# Shaping a minibinder against alkyl hydroperoxide reductase E

The target is alkyl hydroperoxide reductase E from Actinomycetota: MAVEVGDKAPDFELKDQHGQPVKLSDFRGDKNVVLVFYPFAFTGVCTGELCAIRDELVPVLPDADAQVLAVSCDTMFALRVFGEQQGLEYPLLSDYWPHGAVAREYGVFDETKGCAVRGTFIIDKDGIVRWKVVNAIPDARDVNEYRQVLESL

The starting minibinder has 91 residues: GREELREKMRRYFEAHRPQFLSAVELTAEDAKSPREVKKIIYLYQYFMFLAMADEMGIEISDVSRDDVRYFFRYMDENSSEELRELYRRAA

The predicted pose of the binder on its target:
Amino acid sequence: MAVEVGDKAPDFELKDQHGQPVKLSDFRGDKNVVLVFYPFAFTGVCTGELCAIRDELVPVLPDADAQVLAVSCDTMFALRVFGEQQGLEYPLLSDYWPHGAVAREYGVFDETKGCAVRGTFIIDKDGIVRWKVVNAIPDARDVNEYRQVLESL
Amino acid sequence: GREELREKMRRYFEAHRPQFLSAVELTAEDAKSPREVKKIIYLYQYFMFLAMADEMGIEISDVSRDDVRYFFRYMDENSSEELRELYRRAA
Repeated sequence: MAVEVGDKAPDFELKDQHGQPVKLSDFRGDKNVVLVFYPFAFTGVCTGELCAIRDELVPVLPDADAQVLAVSCDTMFALRVFGEQQGLEYPLLSDYWPHGAVAREYGVFDETKGCAVRGTFIIDKDGIVRWKVVNAIPDARDVNEYRQVLESL
Repeated sequence: GREELREKMRRYFEAHRPQFLSAVELTAEDAKSPREVKKIIYLYQYFMFLAMADEMGIEISDVSRDDVRYFFRYMDENSSEELRELYRRAA
């Protein structure tokens, strides 16, 4: 079952690219969360989206009391290399083991490809999903929509 | 022993085969030479080895070079159709 607007976002704990645990519920009461699922590190569309987040969204996150969490089924070792190569400092979370478990819980896992599709969930400080978009793997998402949603919270 | 480790390696790859193939295929879409494809394949093989070692609690220094080469060869041989296609596209 896919996570829908109005649902309480399922909690999870995943390691970031540095091996550090990040739990979604740690942001409850503190920050809105932009939760970005994507297929794989190193690929063109994914790199473009994550760099756009770095350039266009991250600078305004403090004003929105917000945090970006990006999730793929890559190993944390791949994510560390990817983050260093692309200058990505926000958490890149590894949904590698159990394989795609979080993406499945959010309803954005593609069983044929073995990866997440392009799903974004914006979650308020109460842990409620306020907005979502799900695009097919070839179709880049628009970072400007994330900013607009955060401004409306 | 060695045979036990190699059986775990085979099972680990088979459990993660779809992710490995999809990652290599998508990353190699724009590869411009067979050499670039080879580098991409090696990169993902190495990442899989590290992930396996971490999940099994295995110290990397305890794995012989021969066992690592066995693992990478197993992955090559058991993905050969898909990998040959990537080399062909890049040629």

The structures here are modelled, and every effect on binding is a prediction drawn from them, not a measurement.

The site is rich in aromatic side chains. The binder's first helix runs along target Phe40, Tyr96 and His99, while its second lies against target Phe42, Thr75, Phe77, Ala78, Val81, Tyr96 and Trp97. Each round makes replacements in the baseline, the best design up to that point.

## The phenylalanine-rich surface

In round 1, the binder is changed by leucine 26 to glutamine and phenylalanine 47 to aspartate. What follows is a large loss of predicted binding. In the baseline, binder Leu26 rests on target Phe40, and binder Phe47 nestles among target Phe42, Phe77, Ala78 and Val81. The variant cannot be placed reliably. Burying a carboxylate in that nonpolar patch is probably costly, though either replacement could be responsible.

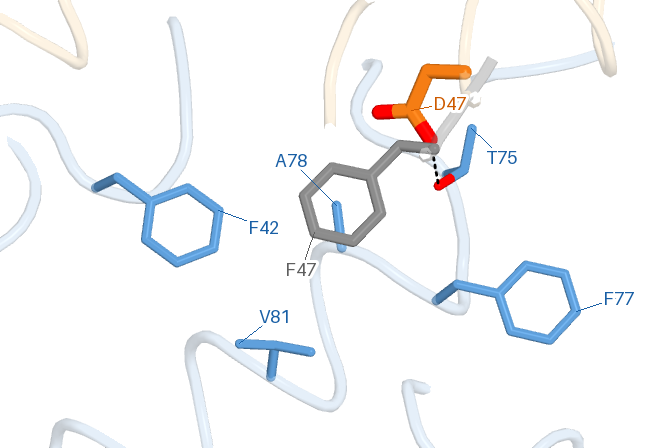
Phenylalanine 47 to aspartate beside target Phe42, Phe77, Ala78 and Val81, with the old side chain gray, the new one orange and target residues blue. These views use one predicted model apiece and draw its polar contacts as dashes; the text goes by what most predictions agree on, which may be fewer bonds.

With leucine 26 to methionine and phenylalanine 47 to histidine, predicted recognition is far poorer than in the baseline. Again the docking is uncertain. Methionine stays hydrophobic and histidine keeps a ring, but that ring is smaller and more polar, and may suit the patch poorly. The two effects cannot be separated.

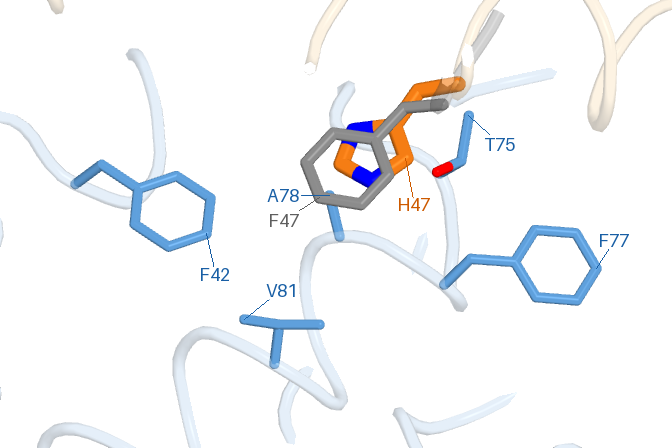
Phenylalanine 47 to histidine, with target Phe42, Phe77, Ala78 and Val81.

## Around target Tyr96 and Phe40

Methionine 48 to glutamine keeps predicted affinity about at baseline. Both side chains only graze target Tyr96, so a neutral polar group seems tolerable here, even though binder Tyr12 loses its hydrogen bond to that tyrosine. Met48 stays.

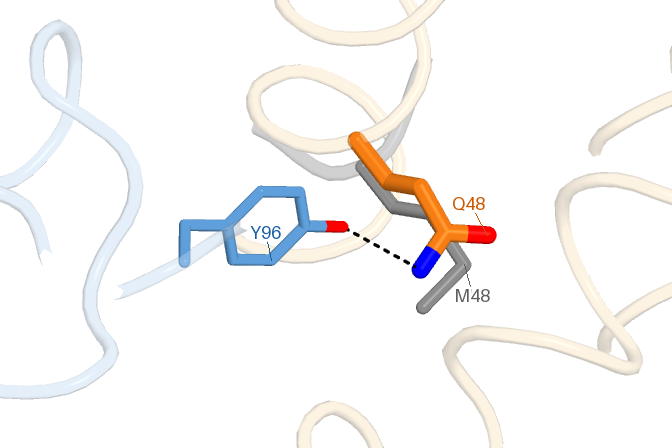
Methionine 48 to glutamine, next to target Tyr96.

For alanine 23 to glycine, the predicted verdict is worse binding. The methyl of binder Ala23 sits against target Phe40, and without it the model finds no dependable arrangement. Glycine probably costs both that contact and some helix stability.

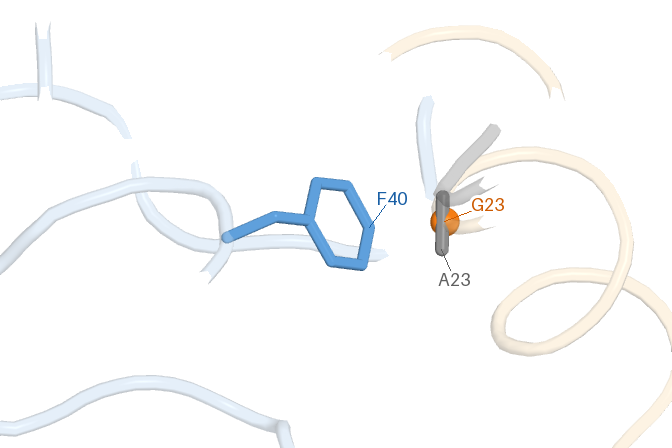
Alanine 23 to glycine, next to target Phe40.

## The second helix, from target Asp74 to Trp97

Next comes tyrosine 44 to arginine, and what follows is enhanced predicted binding. Binder Tyr44 merely brushes target Ala41 and Phe42. Arginine forms a salt bridge with target Asp74 and a hydrogen bond to the backbone of target Ala41, while binder Thr27 comes against target Phe42. A long, positive side chain seems well matched to these polar partners. Arg44 joins the baseline.

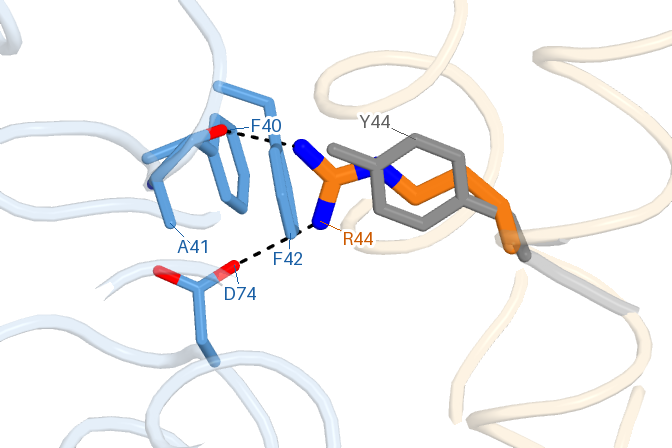
Tyrosine 44 to arginine, with target Phe40, Ala41, Phe42 and Asp74.

In the variant combining alanine 51 to aspartate with glutamate 55 to lysine, predicted recognition is much poorer. Binder Ala51 had fitted against target Thr75 and Tyr96, and binder Glu55 against target Trp97; now no trustworthy complex emerges. A charge in alanine's small space is a plausible cause, but the charge reversal at 55 may contribute.

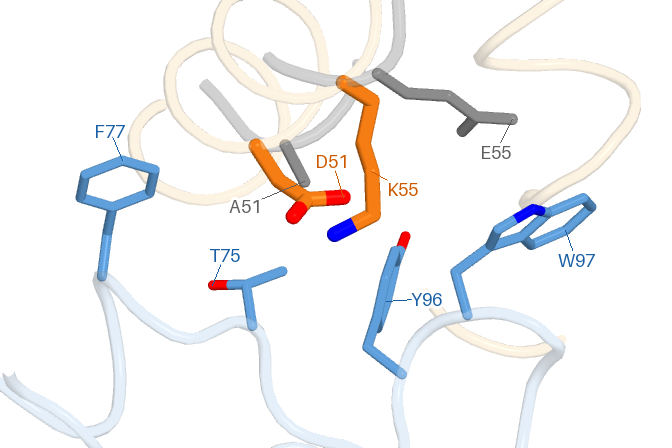
Alanine 51 to aspartate and glutamate 55 to lysine, with target Thr75, Phe77, Tyr96 and Trp97.

Methionine 48 to lysine lowers predicted affinity sharply. The binder's placement becomes uncertain, which methionine's slight contact with target Tyr96 does not explain. Since glutamine was tolerated on the earlier baseline, charge may be the trouble, perhaps because binder Arg44 now lies one helical turn away.

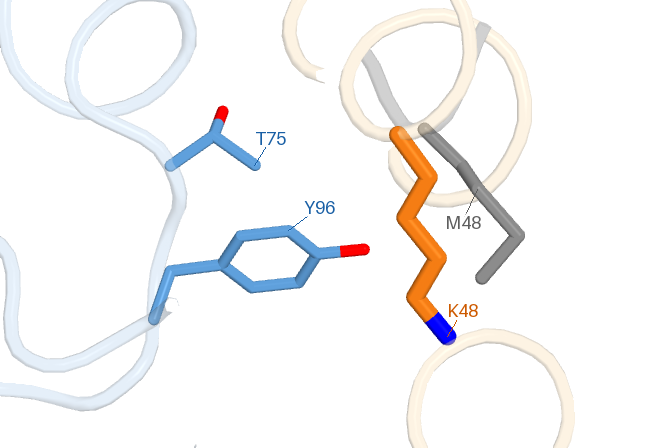
Methionine 48 to lysine, with target Thr75 and Tyr96.

The predicted verdict on alanine 51 to valine is much worse binding. Alanine's fit against target Thr75 and Tyr96 gives way to an unreliable model. Valine adds no charge, so its branched bulk, or its weaker preference for helices, is the likely problem. Like aspartate, it may simply be too big. Ala51 stays.

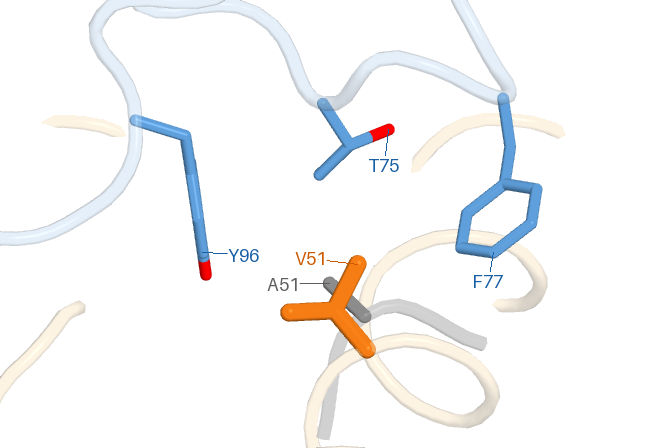
Alanine 51 to valine, with target Thr75, Phe77 and Tyr96.

## Polar contacts and the area around target His99

Round 9 brings glutamine 19 to asparagine and isoleucine 60 to leucine, and predicted binding is enhanced. In this baseline, binder Gln19 touches and hydrogen-bonds to target His99. Asparagine lies against target Phe40, His99 and Gly114 and bonds to the backbones of target Cys73 and Gly114. Binder His16 also reaches target His99, while binder Tyr12 loses its bond to target Tyr96 and binder Thr27 its contact with target Phe42.

Position 60 sits in a binder loop and makes no lasting target contact with either side chain. The shorter amide at 19 is therefore the likelier explanation, though it is not tested alone. Both replacements are carried forward.

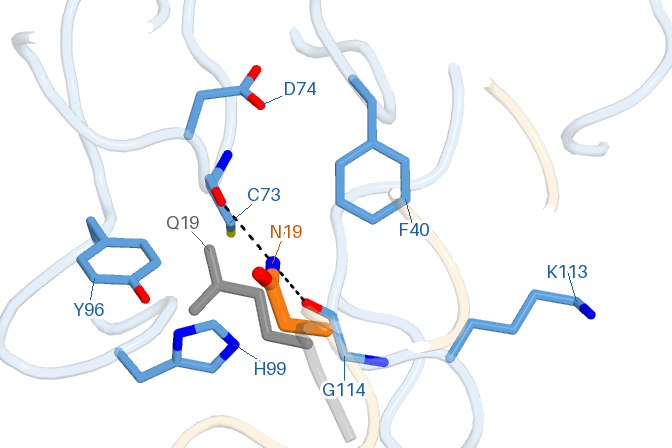
Glutamine 19 to asparagine, with target Phe40, Cys73, His99 and Gly114.

In the arginine 44 to alanine variant, predicted recognition falls far below the baseline. Alanine reaches neither target Asp74 nor the backbone of target Ala41, and binder Asn19 slips off target Phe40. This suggests that arginine helps through its own interactions, beyond merely removing the original tyrosine.

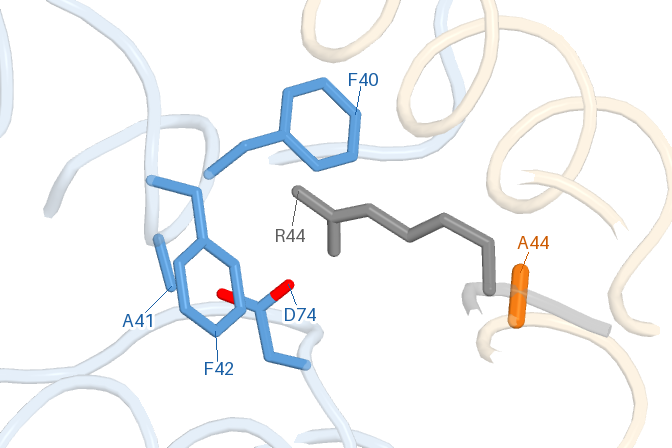
Arginine 44 to alanine, with target Phe40, Ala41, Phe42 and Asp74.

Histidine 16 to phenylalanine leaves predicted affinity essentially at baseline. Either ring contacts target Tyr96, Trp97 and His99, but phenylalanine cannot make histidine's hydrogen bond to the backbone of target Tyr96. That bond may be dispensable, or extra nonpolar surface may offset its loss. His16 stays.

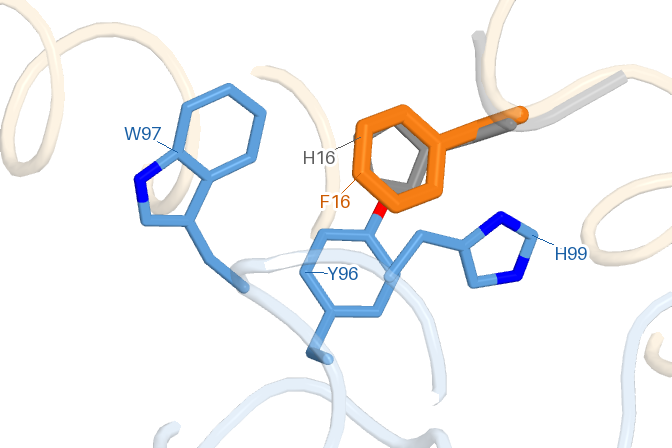
Histidine 16 to phenylalanine, with target Tyr96, Trp97 and His99.

For asparagine 19 to serine, the verdict is weaker predicted binding. Serine keeps the contacts with target His99 and Gly114, including the Gly114 backbone bond, and adds a hydrogen bond to His99. However, it loses target Phe40 and the bond to the backbone of target Cys73. A lone hydroxyl seems unable to span this site as asparagine's amide does.

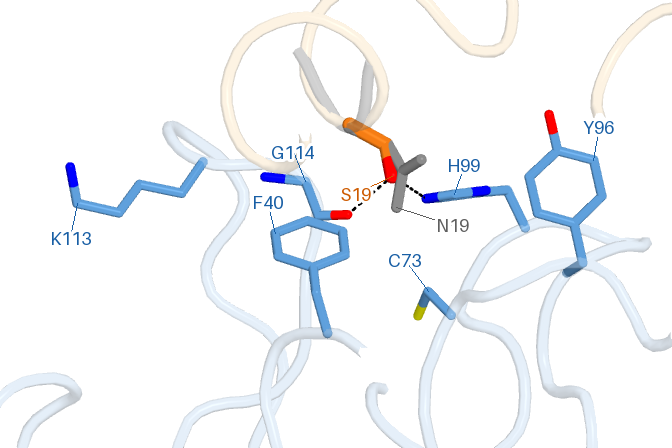
Asparagine 19 to serine, with target Phe40, Cys73, His99 and Gly114.

## The first helix, between target Phe42 and His99

The binder is next changed by threonine 27 to glutamine, and a large gain in predicted binding follows. Threonine only skims target Ala41, Phe42 and Thr43, whereas the longer glutamine settles against Phe42. It also favors helices more than threonine does.

Contacts shift farther along the helix too. Binder Tyr12 trades packing against target Tyr96 for a hydrogen bond, binder Ala15 meets target Trp97, binder Asn19 moves from target Phe40 to Tyr96, and binder His16 leaves target His99. The gain may thus reflect a reseating of the whole helix. Gln27 enters the baseline.

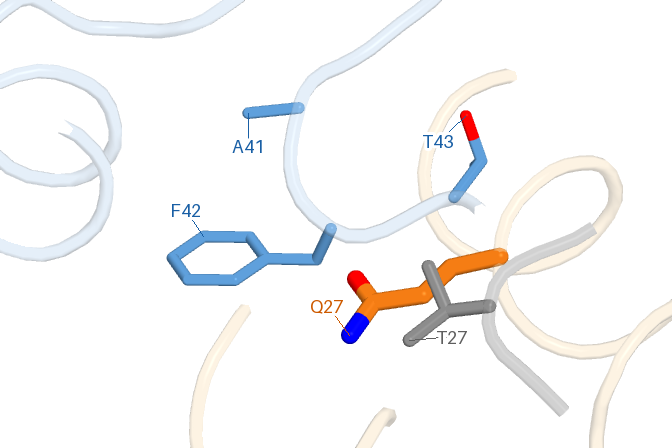
Threonine 27 to glutamine, with target Ala41, Phe42 and Thr43.

With leucine 26 to glutamate, predicted recognition is poorer than in the baseline. Leucine covers target Phe40 and Cys115; glutamate keeps Phe40 but exchanges Cys115 for Thr43. Binder Ala15 loses target Trp97, binder Asn19 loses target Tyr96, and binder Tyr12 gives up its hydrogen bond, despite new contacts by Tyr12 and binder His16. A carboxylate probably suits this nonpolar spot less well.

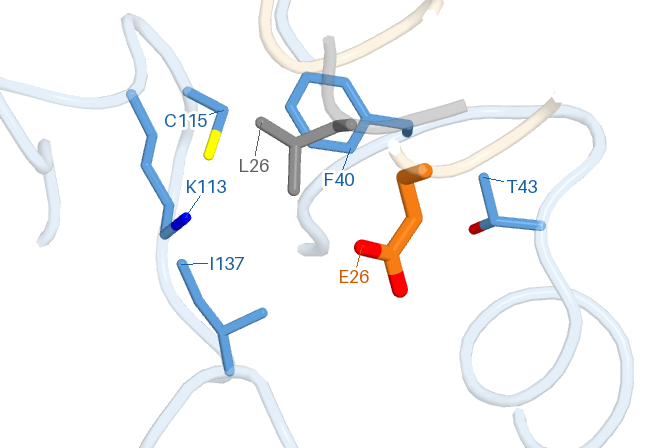
Leucine 26 to glutamate, with target Phe40, Thr43 and Cys115.

Proline 18 to valine holds predicted affinity near baseline. Both residues make only glancing contact with target His99, which fits a peripheral position, and the loss of binder Ala15's contact with target Trp97 has little apparent cost. Pro18 stays.

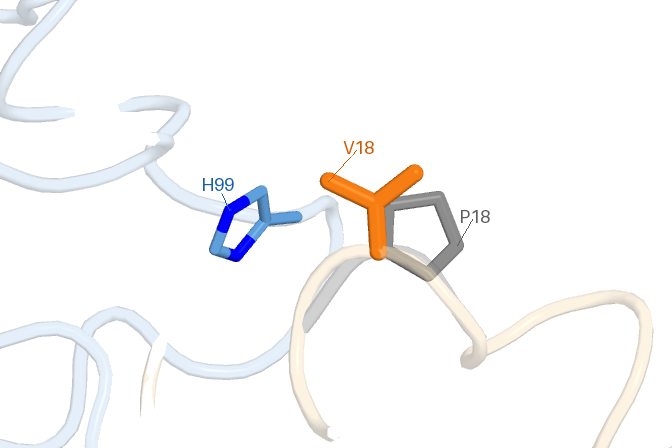
Proline 18 to valine, next to target His99.

Alanine 23 to glycine returns on the present baseline, and the predicted verdict is much worse binding. Glycine scarcely reaches target Phe40, where alanine sat snugly. Binder Asn19 loses a hydrogen bond to target His99, binder Ser22 leaves target Gly114, and binder Leu26 leaves target Cys115. New contacts with target Phe40, Lys113 and Trp97 evidently do not compensate. As before, the methyl seems to help seat or stiffen the helix.

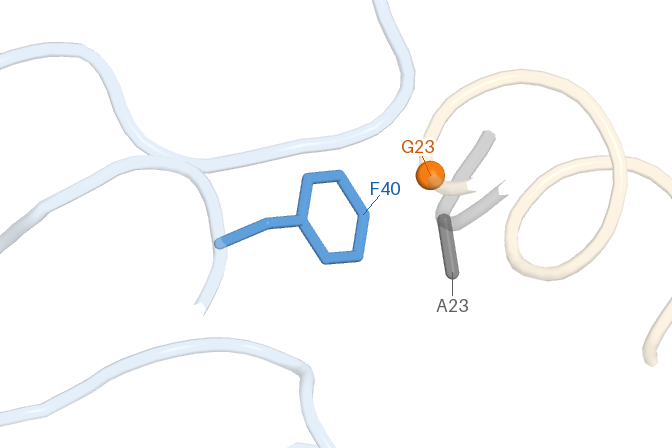
Alanine 23 to glycine, beside target Phe40.

## What this target asks of a binder

The best design is the one from round 13, combining Asn19, Gln27, Arg44 and Leu60. Its predicted binding is far better than the starting design's, and its interface is modelled with confidence.

Its sequence is: GREELREKMRRYFEAHRPNFLSAVELQAEDAKSPREVKKIIYLRQYFMFLAMADEMGIELSDVSRDDVRYFFRYMDENSSEELRELYRRAA

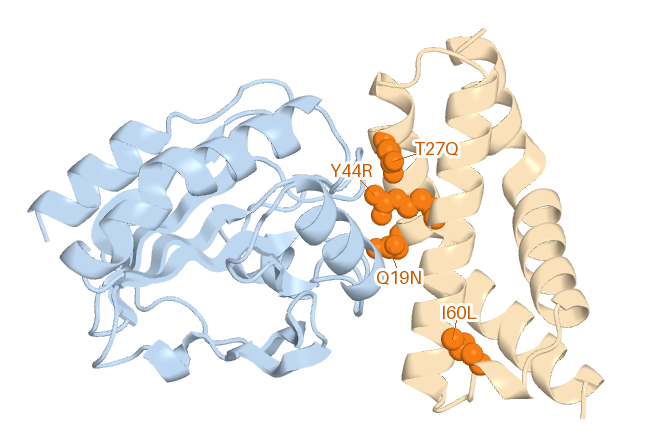
The final complex, with the target pale blue, the binder pale orange and the side chains that differ from the start as orange spheres.

The predictions favor a hydrophobic centre, with binder Leu26 over target Phe40 and Cys115, and binder Phe47 among target Phe42, Phe77, Ala78 and Val81, although Phe47 is only ever replaced alongside Leu26. Alanine is preferred at binder position 23, against target Phe40, and at 51, against target Thr75, Phe77 and Tyr96.

Around that centre, they favor polar side chains of the right reach: arginine at binder position 44 for target Asp74 and the Ala41 backbone, asparagine at 19 for the target Cys73 backbone and His99, and glutamine at 27 against target Phe42. The final model also has salt bridges from binder Glu29 to target Lys113 and from binder Asp54 to target Lys15, neither tested directly. There is some latitude in the binder for another ring at 16, valine at 18 and glutamine at 48.

The replacements to avoid, by these predictions, are glycine at 23, added bulk at 51, glutamate at 26, lysine at 48, serine at 19 and alanine at 44, and probably polar residues at 47.